The target is a bacterial acylphosphatase: MDLKVRKHIYFYGRVQGVGFRYYAVQKAGQLGLAGWVRNRYDGSVEMEVEGAETDIDQMILFLQNRTYIWIEDMRVKSMSLEGEYGFYEREDE

The starting binder is an antibody Fv, numbered sequentially along each chain: VH: QVQLVQSGAEVKKPGASVKVSCKAFGYDFTVKIMHWVRQAPGQGLEWVGWIFPYLAVTNYAQKFQGRVTMTRDTSISTAYMELSRLRSDDTAVYYCARMNVPWGLFEGFAYWGQGTMVTVSS VL: DIQMTQSPSSVSASVGDRVTIACRASQSINKYLNWYQQRPGKAPQLLIYAASSLHSGVPSRFSGSGSGTDFTLTINSLQPEDFATYYCQQDRGTRLTFGGGTKLEIK

Predicted complex (target, then binder):
Amino acid sequence: MDLKVRKHIYFYGRVQGVGFRYYAVQKAGQLGLAGWVRNRYDGSVEMEVEGAETDIDQMILFLQNRTYIWIEDMRVKSMSLEGEYGFYEREDE
Amino acid sequence: QVQLVQSGAEVKKPGASVKVSCKAFGYDFTVKIMHWVRQAPGQGLEWVGWIFPYLAVTNYAQKFQGRVTMTRDTSISTAYMELSRLRSDDTAVYYCARMNVPWGLFEGFAYWGQGTMVTVSS
Amino acid sequence: DIQMTQSPSSVSASVGDRVTIACRASQSINKYLNWYQQRPGKAPQLLIYAASSLHSGVPSRFSGSGSGTDFTLTINSLQPEDFATYYCQQDRGTRLTFGGGTKLEIK
Repeated sequence: MDLKVRKHIYFYGRVQGVGFRYYAVQKAGQLGLAGWVRNRYDGSVEMEVEGAETDIDQMILFLQNRTYIWIEDMRVKSMSLEGEYGFYEREDE
Repeated sequence: QVQLVQSGAEVKKPGASVKVSCKAFGYDFTVKIMHWVRQAPGQGLEWVGWIFPYLAVTNYAQKFQGRVTMTRDTSISTAYMELSRLRSDDTAVYYCARMNVPWGLFEGFAYWGQGTMVTVSS
Repeated sequence: DIQMTQSPSSVSASVGDRVTIACRASQSINKYLNWYQQRPGKAPQLLIYAASSLHSGVPSRFSGSGSGTDFTLTINSLQPEDFATYYCQQDRGTRLTFGGGTKLEIK
């Protein structure tokens, strides 16, 4: 029904030190999404995420609705599928 | 260059609704939050809320819950703010505004629309 | 919501004076505090963000300080173009709030 996509996303705003990566891993696991998330030294959070586009949107909605998370800006790029499983924290930049 | 261009002045009667538009130029409208701020004549600034155009996620000031609806049309890079059940104390200039976040750091409202005067009178 | 209280509500001063405007938050907002200048009939203009960082193009006579709940905006050597209304605004909470404003008038 839904096609799989893979997106490379930078999140800007109040996104570090607010539980972002924890919530991303938990929600991605619930939705069966694959990929990874990490902090960058510039204060942004970087993610690659693969799965149904509607599930990716649900994860982003979930994150934006967290009390202390504030996604002011994003940069989103489509990329080729990797076919991987699991979603994990990657070592910080 | 970033530019925010708003719709023209409106005159409304109490109980009516108004819909103000804000067209964005010079950046990717879909991925940046748009804020709305109003100012009654001779009064201070009042934050109304924001919309995240990507998924139309909104966040409203408590005072406006139930009366304000923020929407967008990504195909024309335009945000909308609709205020219903208007009262005379809703008479104000309504601004759209955008934060500058160059390195993931909040830098306040660096970009403002020109303002839209909404007058509510019987 | 986080309430922002500005003082004074107005101040009269002469060109060359040093002026200090205070802003107090109802709870800690760390350094998530911005200052704006608004001249009559114009949209507000950003002066200072993150409590003390000058926005690009803002004269060095403007400075901000503070953290937590107590913040100040200082204008050293007041110029004729500085007669305007000044607002603080917090972006720590999920709902933004402005102070009530301080009108700076020529004496």

All structures and binding outcomes described here come from prediction, and none has been measured.

The first round places Y54H in CDR-H2, and owing to this substitution the modelled complex weakens greatly. H:Tyr54 (H: and L: mark the binder's heavy and light chains, and target residues have no prefix) hydrogen-bonds to Asp57 and lies against Ile60 and Met74. The variant cannot be placed reliably on the target, but the shorter, more polar histidine plausibly fails to reach the carboxylate while covering the two hydrophobic residues. Tyrosine is retained.

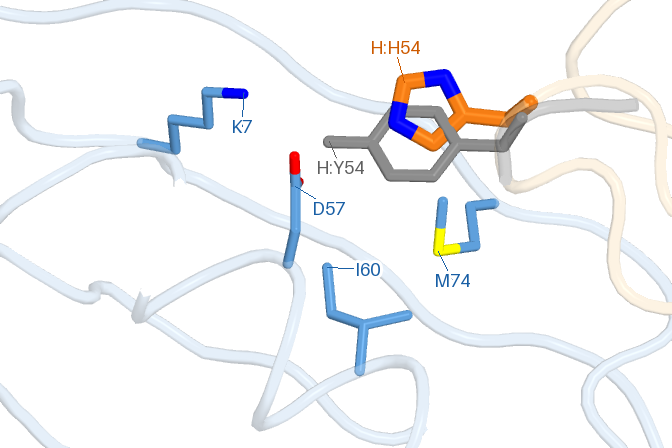
H:Y54H is overlaid on the earlier design's pose, with the old side chain gray, the new one orange, and target residues Lys7, Asp57, Ile60 and Met74 blue. Only one of the repeated predictions is pictured each time, with dashes for its possible hydrogen bonds; some don't hold up in repeat predictions, and the text doesn't count them.

When H:K32Q is introduced into the starting design, predicted binding declines. In CDR-H1, H:Lys32 rests against Asp73, on a target strand, and forms a salt bridge with it. Glutamine is polar but uncharged, so the missing ion pair is a likely cause, although the variant's pose is uncertain. The lysine stays.

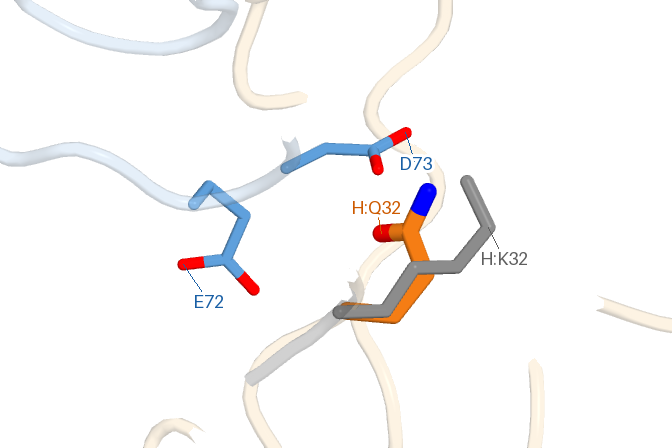
H:K32Q is overlaid on the earlier design's pose beside Glu72 and Asp73.

In the third round, H:V57W renders the binder far less sticky toward the target in the prediction. H:Val57 of CDR-H2 touches Gln64 on a target helix. No dependable arrangement emerges for tryptophan, whose indole may be too bulky to fit beside the helix, and the substitution is discarded.

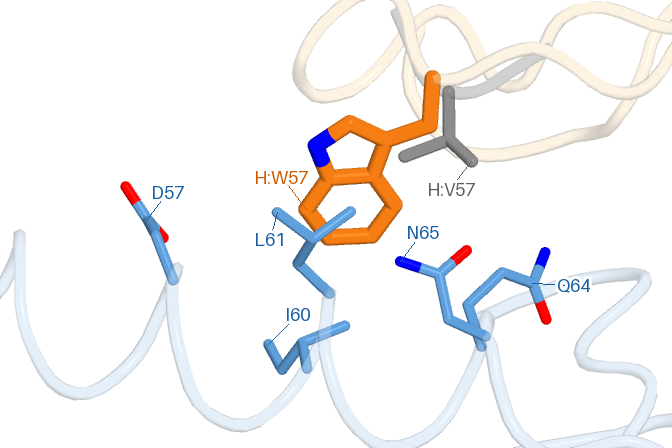
H:V57W is shown with Asp57, Ile60, Leu61, Gln64 and Asn65.

The computed binding call for H:V31A is a large loss. H:Val31 in CDR-H1 meets Met74 through both a backbone-to-backbone hydrogen bond and a packing contact. Alanine trims the side chain but keeps the backbone groups. With no trustworthy model of the variant complex, the contacts leave the size of the loss unexplained, and valine is kept.

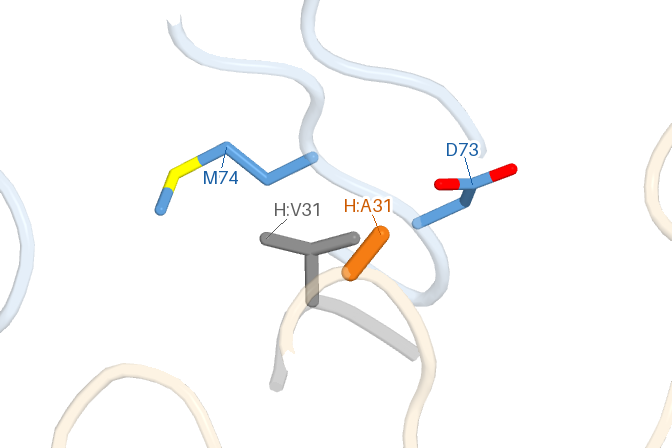
H:V31A is shown beside Asp73 and Met74.

With L:R92D, the binder is predicted to rank far below the starting design. L:Arg92 of CDR-L3 makes a backbone hydrogen bond to Arg14, with the two positive charges close together. Aspartate might be expected to turn repulsion into attraction, yet the variant finds no well-defined pose. The contacts do not account for this result, and arginine remains.

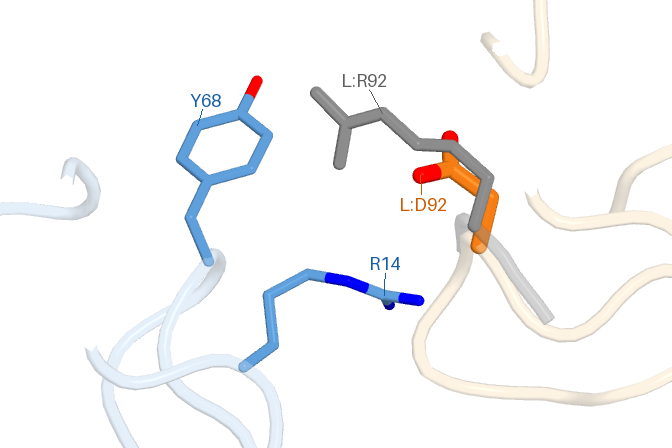
L:R92D is shown with Arg14 and Tyr68.

Owing to L:T94K, also in CDR-L3, the modelled complex strengthens greatly in the sixth round. L:Thr94 only grazes Thr67, whereas L:Lys94 hydrogen-bonds to the backbone of Gln64, Arg66 and Ile69 and lies along Trp70. Where a helix gives way to a loop, carbonyl oxygens are often left exposed. Lysine appears long enough to reach them with its ammonium group while its methylenes cover the indole. This variant becomes the best design so far.

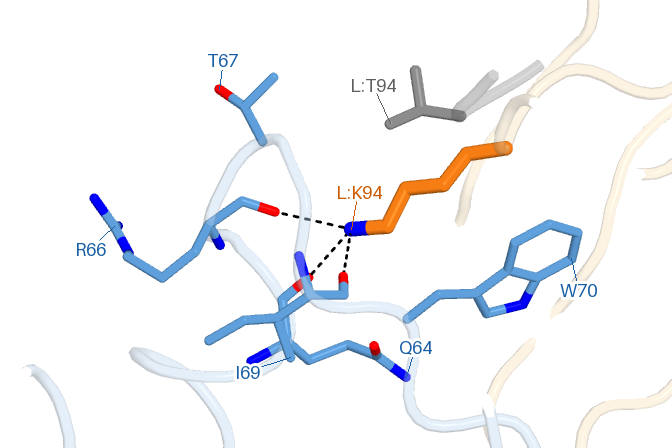
L:T94K is shown with Gln64, Arg66, Thr67, Ile69 and Trp70.

When H:V57I is introduced into that design, predicted binding holds steady. Isoleucine keeps valine's contact with Gln64 and adds one with Leu61. The position seems to accommodate one more carbon, in contrast to the earlier indole, but the added contact brings no clear benefit and valine is retained.

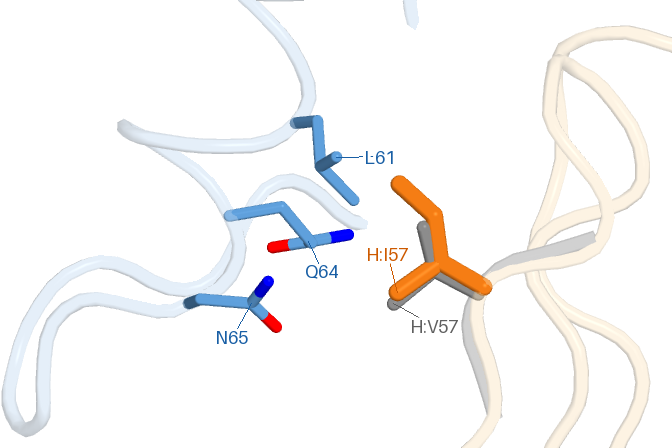
H:V57I is shown beside Leu61, Gln64 and Asn65.

In the eighth round, H:L55H lowers the binder's expected affinity. H:Leu55 in CDR-H2 sits against Asp57 and Leu61 of the helix. Histidine touches Ile60 and Leu61, and H:Val57 also comes into contact with Leu61. The loop therefore still meets the helix, but a polar imidazole is probably a poorer partner than leucine for these aliphatic side chains. The substitution is dropped.

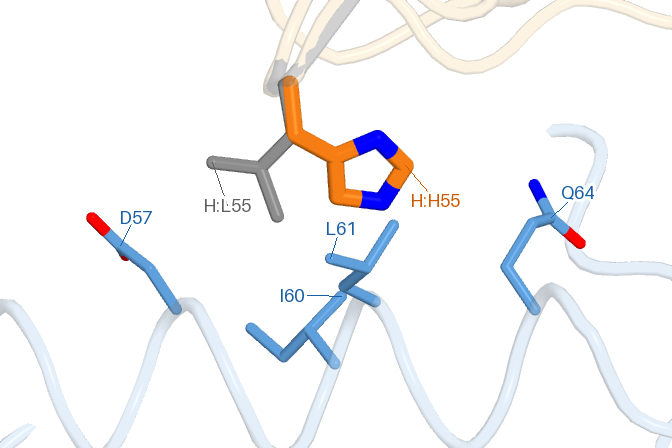
H:L55H is shown with Asp57, Ile60, Leu61 and Gln64.

For H:F106Y in CDR-H3, the prediction is a large loss of binding. H:Phe106 nestles among Gly13, Arg14, Trp70 and Glu72, of which tyrosine keeps only Arg14 and Glu72. The disturbance spreads: H:His35 loses its hydrogen bond to Glu72, H:Met99 loses contact with the same residue, and H:Trp50 leaves Gln64 and, with H:Ile33, meets Trp70. The site apparently cannot house an extra hydroxyl without rearranging its neighbours, and phenylalanine stays.

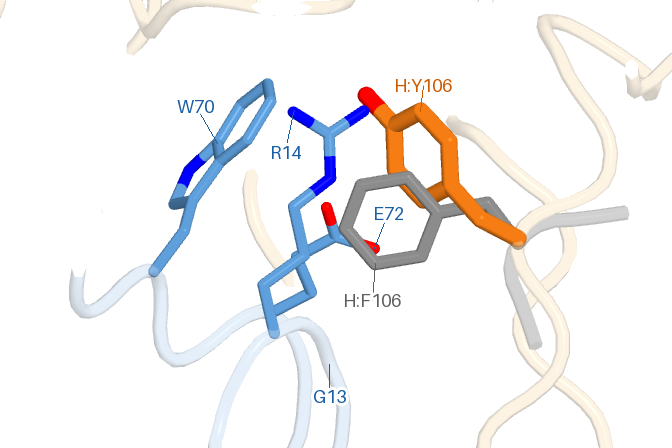
H:F106Y is shown among Gly13, Arg14, Trp70 and Glu72.

With H:V31G, the binder is predicted to rank above the best design so far. Glycine gives up valine's packing against Met74 but preserves the backbone hydrogen bond. Elsewhere, H:Tyr54 gains a hydrogen bond to Lys7 and H:Trp103 meets Asp42, while H:Phe52 parts from Ile71. Smaller size alone cannot be the reason, since alanine fared badly, albeit before L:Lys94 was present. Glycine's wider range of backbone angles may let the loop settle differently. The substitution is carried forward.

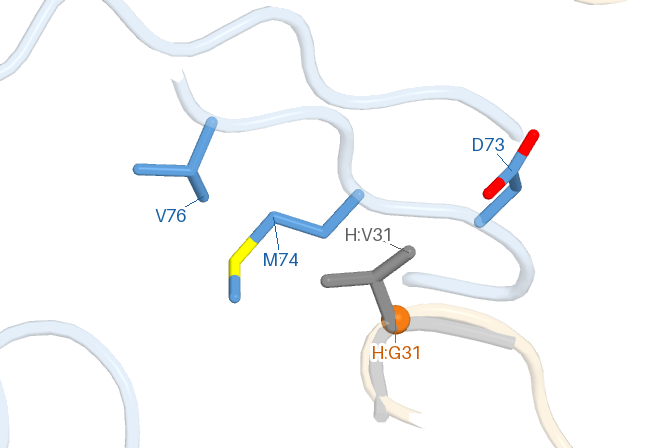
H:V31G is shown with Asp73, Met74 and Val76.

Owing to H:W103G in CDR-H3, the computed complex strengthens in the eleventh round. H:Trp103 leans on Asp42, whereas H:Gly103 forms a backbone-to-backbone hydrogen bond with Gly13, and H:Met99 loses its contact with Trp70. Removing the indole plausibly lets the main chain approach the target loop closely enough to pair with it. This glycine joins L:T94K and H:V31G in the best design so far.

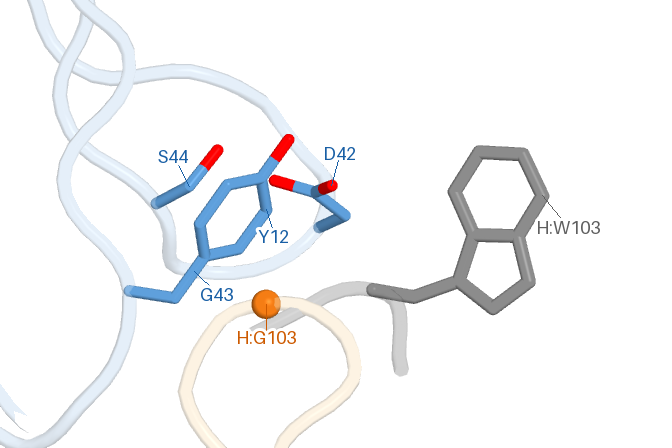
H:W103G is shown with Tyr12, Asp42, Gly43 and Ser44.

When L:Y32E is introduced into CDR-L1, predicted binding declines. L:Tyr32 lies against Arg14, and glutamate replaces that contact with a salt bridge. At the same time, L:Asp91 loses its own salt bridge to Arg14, while L:Lys94 picks up a contact with Ile69. The binder seems merely to exchange one ion pair for another at the cost of an aromatic surface that suits arginine. Tyrosine is kept.

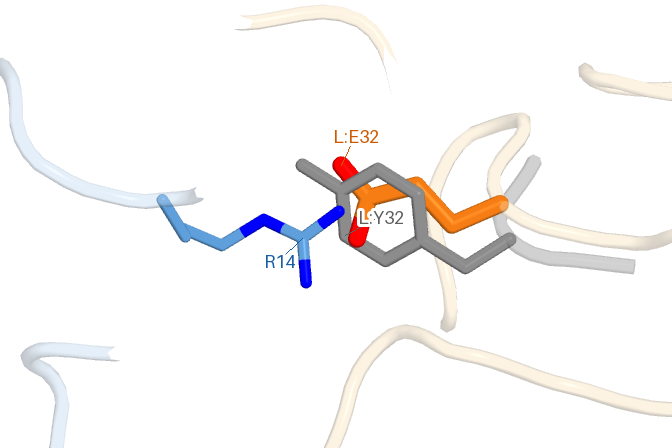
L:Y32E is shown beside Arg14.

In the thirteenth round, H:V57I, now tested alongside both new glycines, leaves the modelled binder no more or less sticky. Valine here only brushes Leu61, and isoleucine makes fuller contact with both Leu61 and Gln64. As before, a little extra packing at this position appears to matter little, and valine remains.

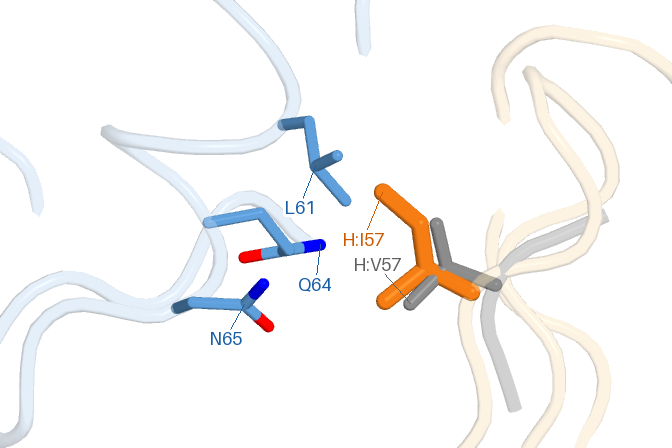
H:V57I is shown with Leu61, Gln64 and Asn65.

The computed binding call for L:D91Y in CDR-L3 is essentially no change. L:Asp91 engages Arg14 through a backbone hydrogen bond and a salt bridge. Tyrosine keeps the hydrogen bond, forfeits the ion pair and settles against Trp70. The aromatic contact may roughly repay the lost electrostatic one, and the design continues with aspartate.

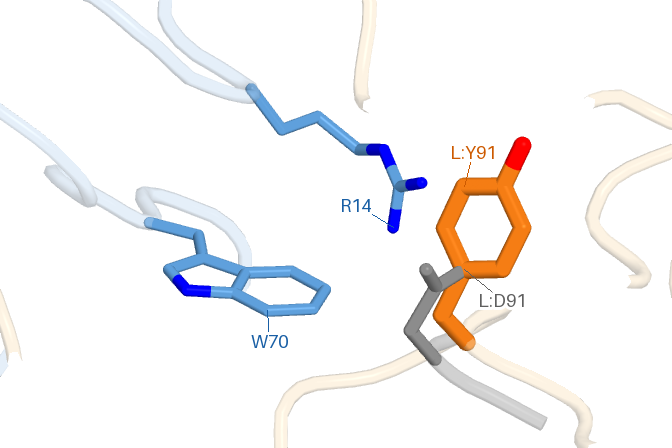
L:D91Y is shown with Arg14 and Trp70.

With L:R92K, the binder is expected to rank alongside the best design so far. Lysine preserves arginine's backbone hydrogen bond to Arg14, and H:His35 gains a packing contact with Glu72. Taken with the aspartate result, this suggests that a long, basic side chain suits the position, though the contacts do not show why. Arginine is retained.

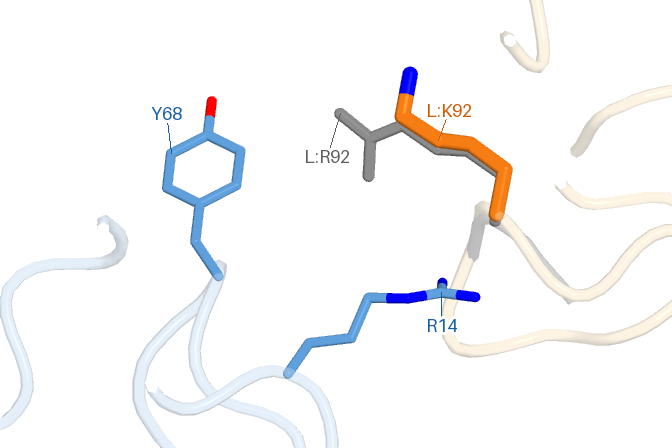
L:R92K is shown beside Arg14 and Tyr68.

The best design overall combines L:T94K, H:V31G and H:W103G, has a confidently modelled interface, and is predicted to bind far better than the start: VH: QVQLVQSGAEVKKPGASVKVSCKAFGYDFTGKIMHWVRQAPGQGLEWVGWIFPYLAVTNYAQKFQGRVTMTRDTSISTAYMELSRLRSDDTAVYYCARMNVPGGLFEGFAYWGQGTMVTVSS VL: DIQMTQSPSSVSASVGDRVTIACRASQSINKYLNWYQQRPGKAPQLLIYAASSLHSGVPSRFSGSGSGTDFTLTINSLQPEDFATYYCQQDRGKRLTFGGGTKLEIK

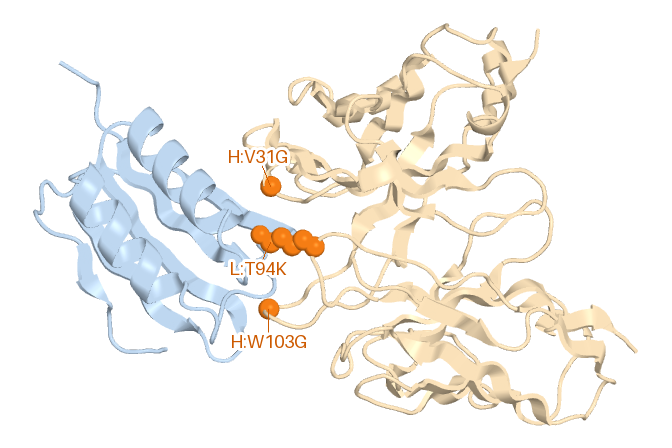
The whole final complex is shown with the target pale blue, the binder pale orange, and the side chains that differ from the start as orange spheres.

Against this target, the predictions favor a binder that satisfies exposed backbone. The largest gain comes from lysine at L:94, which reaches the main chain of Gln64, Arg66 and Ile69 while covering Trp70. Glycine is favored at H:31 and H:103, where the binder's backbone pairs with Met74 and Gly13. In the final model, H:Ile33 and H:Gly104 make similar bonds to Glu72 and Asp42, although neither position is varied.

Around these bonds, the predictions favor closely fitted side chains: phenylalanine at H:106 among Gly13, Arg14, Trp70 and Glu72, tyrosine at H:54 and leucine at H:55 along the helix, a positive charge at H:32 opposite Asp73, and tyrosine at L:32 against Arg14. There is latitude for valine or isoleucine at H:57, aspartate or tyrosine at L:91, and arginine or lysine at L:92.

The predictions disfavor a hydroxyl on the H:106 ring, tryptophan at H:57, histidine at H:54 or H:55, and, at least in the starting design, alanine at H:31. They also disfavor new acidic residues at L:32 and L:92, however inviting the nearby charge of Arg14 may look.